User: What chemical problem does this site on bacterial acyloxyacyl hydrolase pose?

Model: A binder has to cover aliphatic and aromatic side chains spread over strands and loops, while accommodating the charged and polar groups beside them. Every structure and binding outcome here is predicted rather than measured.

User: The target sequence is: MLRLRLWTAMAICFSYCLPAISQGEGTVPTRYGIGFNYGMVYDPGNEIDFVQGCGFALFDYDAVWPHRAPEPLRFKVETDLGVITEPRTRAILSVNVLALYYLDWFRTATLRPYAEAGIGLIYTDFQAQGQGLRINFNPQAGLGADIDLGRGGLWFAALRAHHVSNAGLDEDNRGINSVVFSIGKYLP

The starting design, a 63-residue minibinder, is: MKLSEKIKLIDKLMELIPEIALVHERMKERANSGDPDEEEMEEDFKEFVELVKKFAKIWTDAF

Is E15D an upgrade?

Model: Yes, a large predicted upgrade. In the binder's first helix, Glu15 only rests against target His67. Asp15 keeps that contact, forms a salt bridge with Arg5 and hydrogen-bonds to Trp65. The shorter side chain probably places its carboxylate better between these partners. This mutant becomes the parent sequence.

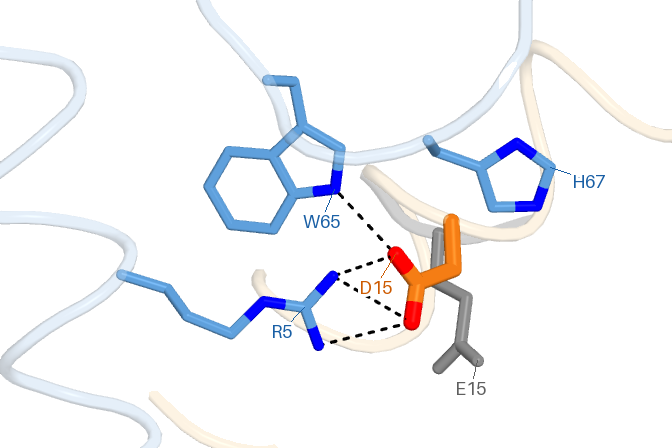
E15D beside target Arg5, Trp65 and His67, with the old side chain gray, the new one orange and target residues blue. Only one of the repeated predictions is pictured each time, with dashes for its possible hydrogen bonds; the description keeps to bonds found in a majority of the models.

User: Does A21L leave the binder's affinity intact?

Model: No, predicted affinity drops sharply. Ala21, further along that helix, sits against target Pro70 and Tyr101. With leucine, no reliable binding arrangement emerges, suggesting too little room for a branched side chain. Ala21 stays.

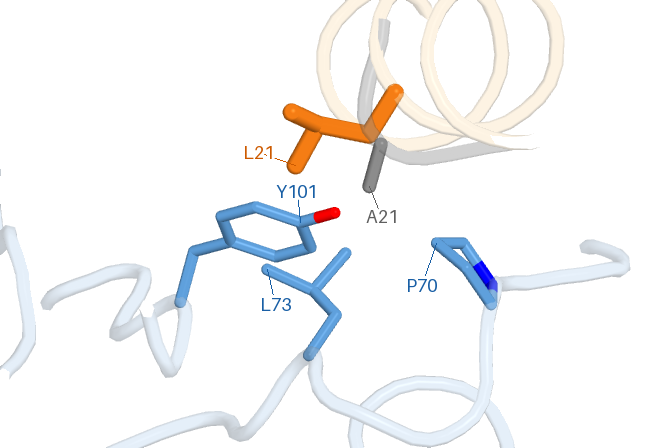
A21L with target Pro70, Leu73 and Tyr101.

User: I10M+D11M+D15E: good idea or bad idea for binding?

Model: Bad idea; predicted binding drops. Met10 reaches target Ile119 and Phe137, where Ile10 has no consistent partner. But Met11 keeps only Trp65, giving up Asp11's contact with Leu2 and salt bridge to Arg5. Glu15 still hydrogen-bonds to Trp65 but loses Arg5 and His67. Leaving Arg5 without either acidic partner may be the cost, though the substitutions cannot be separated. None is kept.

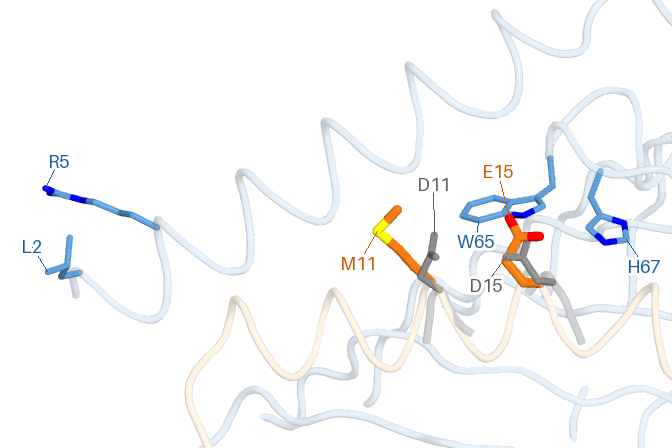
D15E and D11M with target Leu2, Arg5, Trp65 and His67.

User: Is I10G+P18E+E25Q an upgrade?

Model: No, a large predicted downgrade, with no dependable model of the complex. In the parent sequence, Pro18 touches target Tyr61, His67, Ala69 and Leu73, while Glu25 meets Pro70, Pro72 and Tyr101. Glutamate at 18 might bury a charge, and glycine at 10 might loosen the helix, but neither is tested alone. The mutant is dropped.

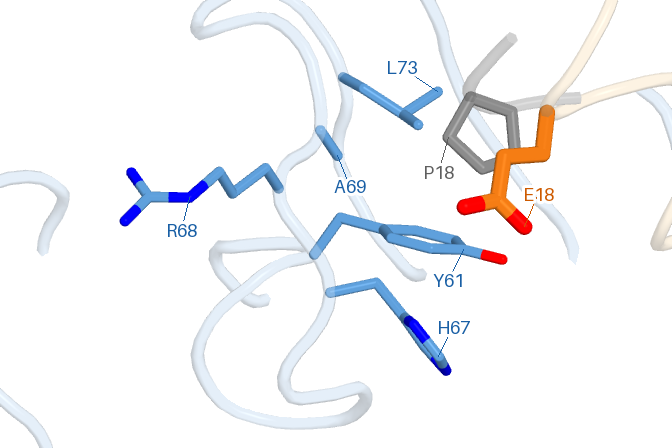
P18E with target Tyr61, His67, Arg68, Ala69 and Leu73.

User: Does M14F+P18A+E19D leave affinity intact?

Model: No, predicted affinity actually increases. Phe14 keeps methionine's backbone hydrogen bond to target Tyr61 and its contacts with Tyr61, Trp65 and Phe75, and also reaches Val97 and Leu98. Ala18 retains Tyr61 and His67 but lets go of Ala69 and Leu73. Asp19 hydrogen-bonds to His67, which Glu19 only grazes. A better-filled hydrophobic pocket, a more regular helix and the new bond could each contribute. All three enter the parent sequence.

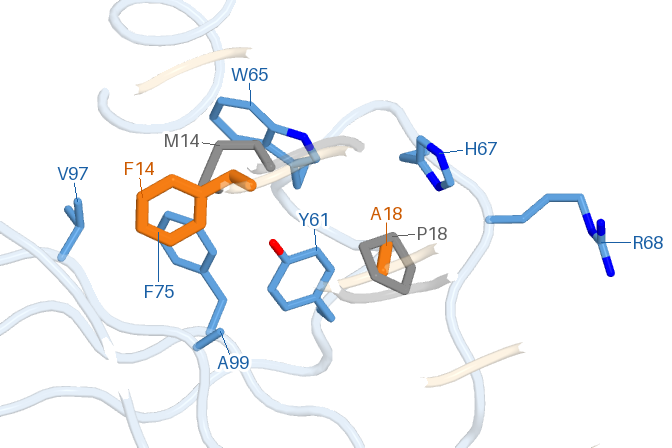
M14F and P18A with target Tyr61, Trp65, His67, Arg68, Phe75, Val97 and Ala99.

User: What about A18L, good idea or bad?

Model: Bad idea; modelled binding weakens. Leu18 adds target Ala69 to alanine's partners, Tyr61 and His67, and binder Trp59 gains Gly118 and Ile119. However, binder Asp11 loses its packing against Arg5 and Trp65, and Asp15 slips from His67. The extra bulk may nudge the helix out of place. Ala18 stays.

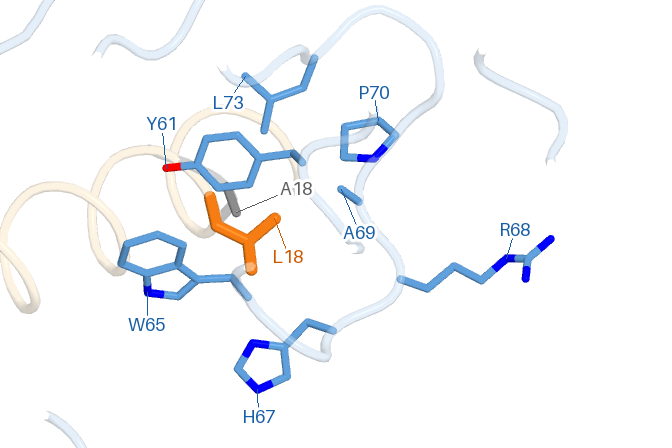
A18L with target Tyr61, Trp65, His67, Arg68, Ala69, Pro70 and Leu73.

User: Is I7L+F14R+F63M an upgrade?

Model: No, it is predicted to be a major downgrade, and no convincing complex forms. Ile7 normally touches target Arg3, and the binder's terminal Phe63 covers Ile119, Phe137 and Pro139. Replacing Phe14 with a charge in its hydrophobic pocket is the likeliest culprit, although the other substitutions may share the blame. The parent sequence stands.

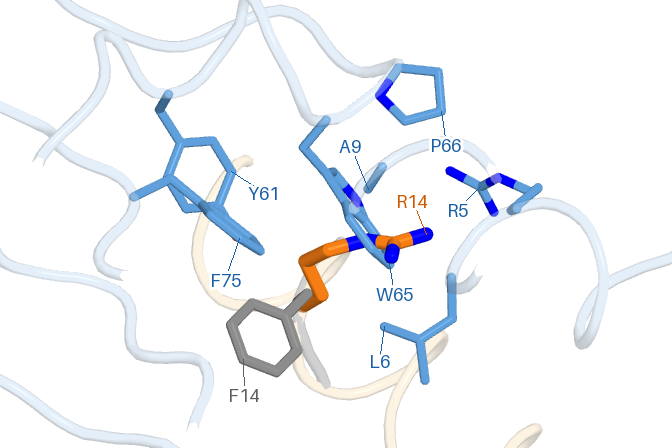
F14R, laid onto the earlier design's pose, with target Arg5, Leu6, Ala9, Tyr61, Trp65, Pro66 and Phe75.

User: Does D11K leave affinity intact?

Model: Yes, computed affinity is essentially intact. Lys11 keeps target Trp65 but loses Leu2 and the salt bridge to Arg5, and Asp15's bridge disappears too. The contacts do not explain this tolerance, and it weakens the idea that losing those bridges alone accounts for I10M+D11M+D15E. With no gain, Asp11 stays.

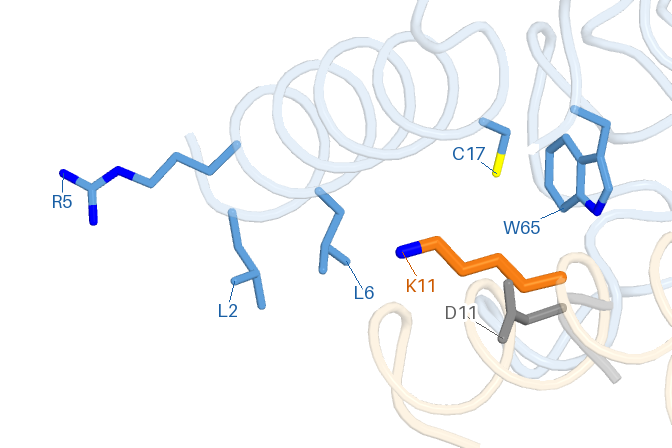
D11K with target Leu2, Arg5, Leu6, Cys17 and Trp65.

User: Is K8Q a good or bad idea for binding?

Model: Neither, really. Predicted binding holds steady. Lysine and glutamine at this early helix position both lean on target Leu2, so the charge seems unimportant. Lys8 is retained.

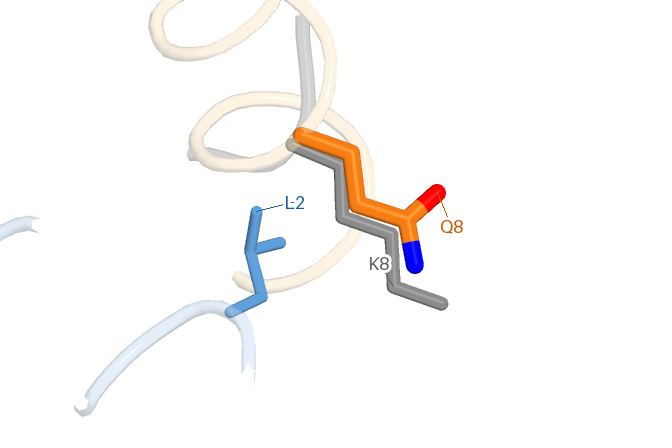
K8Q with target Leu2.

User: Is F14E an upgrade?

Model: No, a steep downgrade in the prediction. Glu14 keeps the backbone bond to target Tyr61, touches Trp65 and gains a salt bridge with Arg5. But side-chain packing with Tyr61, Phe75, Val97 and Leu98 vanishes, and the binder shifts. An ion pair apparently cannot replace that buried hydrophobic surface. Phe14 stays.

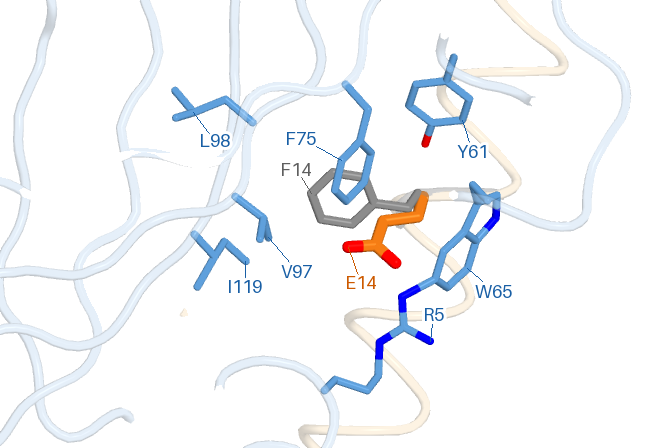
F14E with target Arg5, Tyr61, Trp65, Phe75, Val97, Leu98 and Ile119.

User: Does affinity survive D37T?

Model: Yes, it is expected to stay about the same. Position 37 lies in a binder loop, where neither residue makes lasting contact with the target. Binder Asp11 loses its bridge to target Arg5, again at no evident cost. The substitution is not kept.

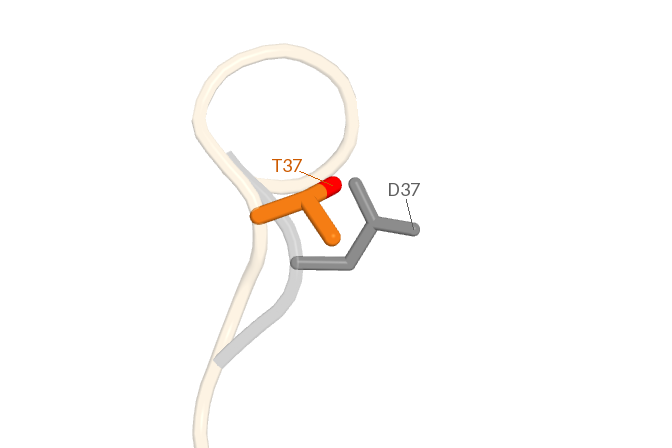
D37T, with no target residue close enough to be drawn.

User: L22M: good idea or bad idea?

Model: Neither; modelled binding is about level. Both side chains reach from the first helix to the target loop at Arg68, Ala69 and Pro70, which seems to accept either nonpolar shape. Leu22 remains.

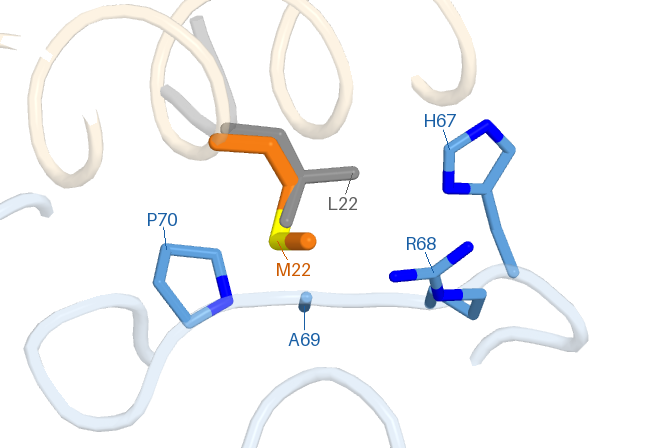
L22M with target His67, Arg68, Ala69 and Pro70.

User: Is D11L+D15T+K28F an upgrade?

Model: No, a predicted downgrade. Leu11 loses target Leu2 and Arg5, keeping Trp65. Thr15 preserves the Trp65 hydrogen bond and His67 contact but cannot form a salt bridge. Phe28 meets Trp105, as Lys28 does. Since position 11 tolerates lysine, replacing Asp15 is a plausible cause, though it is not isolated here. The parent sequence is unchanged.

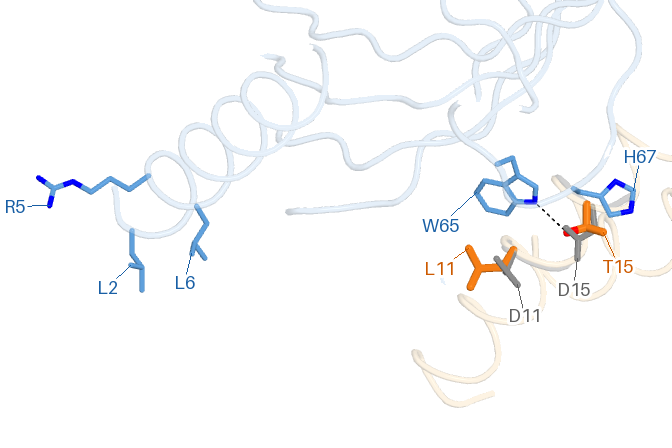
D15T and D11L with target Leu2, Arg5, Leu6, Trp65 and His67.

User: Does E25Q on its own leave affinity intact?

Model: Yes, predicted affinity holds. Gln25 packs less against target Tyr101 but keeps the hydrogen bond to it, along with the Pro70 and Pro72 contacts. A neutral amide appears to serve as well as a carboxylate, pointing to the other substitutions in I10G+P18E+E25Q. Glu25 stays.

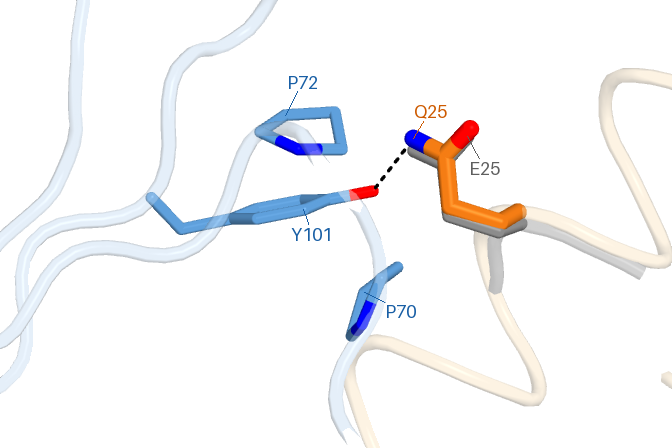
E25Q with target Pro70, Pro72 and Tyr101.

User: And E25L, good idea or bad?

Model: Bad idea; computed binding falls. Leu25 touches only target Pro70, losing Pro72 and the Tyr101 hydrogen bond. Together with the glutamine result, this suggests the position needs a polar tip. The mutant is set aside.

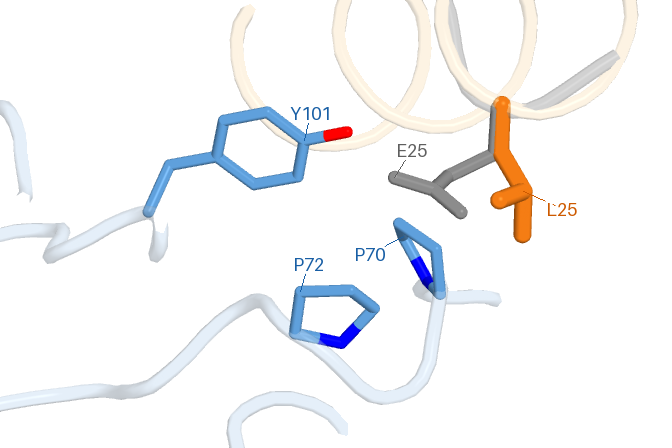
E25L with target Pro70, Pro72 and Tyr101.

User: Which design comes out best?

Model: The one carrying M14F+E15D+P18A+E19D, predicted to bind far better than the start, with a confidently modelled interface.

Its sequence is: MKLSEKIKLIDKLFDLIADIALVHERMKERANSGDPDEEEMEEDFKEFVELVKKFAKIWTDAF

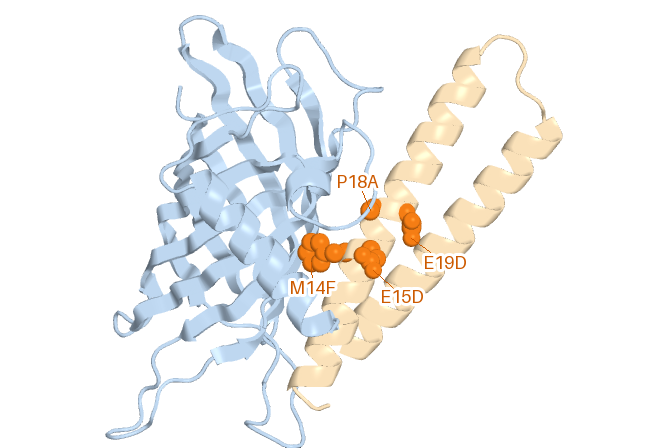
The whole final complex, with the target pale blue, the binder pale orange and side chains that differ from the start as orange spheres.

User: What does this target want from a binder?

Model: The predictions favor an interface carried mainly by the first helix. Binder position 14 suits a large hydrophobic side chain, such as phenylalanine, among target Tyr61, Trp65, Phe75, Val97 and Leu98. Position 15 prefers aspartate beside Arg5, Trp65 and His67. Positions 18 and 21 do best with alanine, and 25 with glutamate or glutamine bonding to Tyr101. Binder Asp19 bonds to target His67, and binder Trp59 and Phe63 cover the patch around Pro139, though their individual worth is untested. Positions 8, 11, 22 and 37 tolerate the single substitutions tried. The things to avoid are charge at 14, leucine's bulk at 18 or 21, and a nonpolar side chain at 25.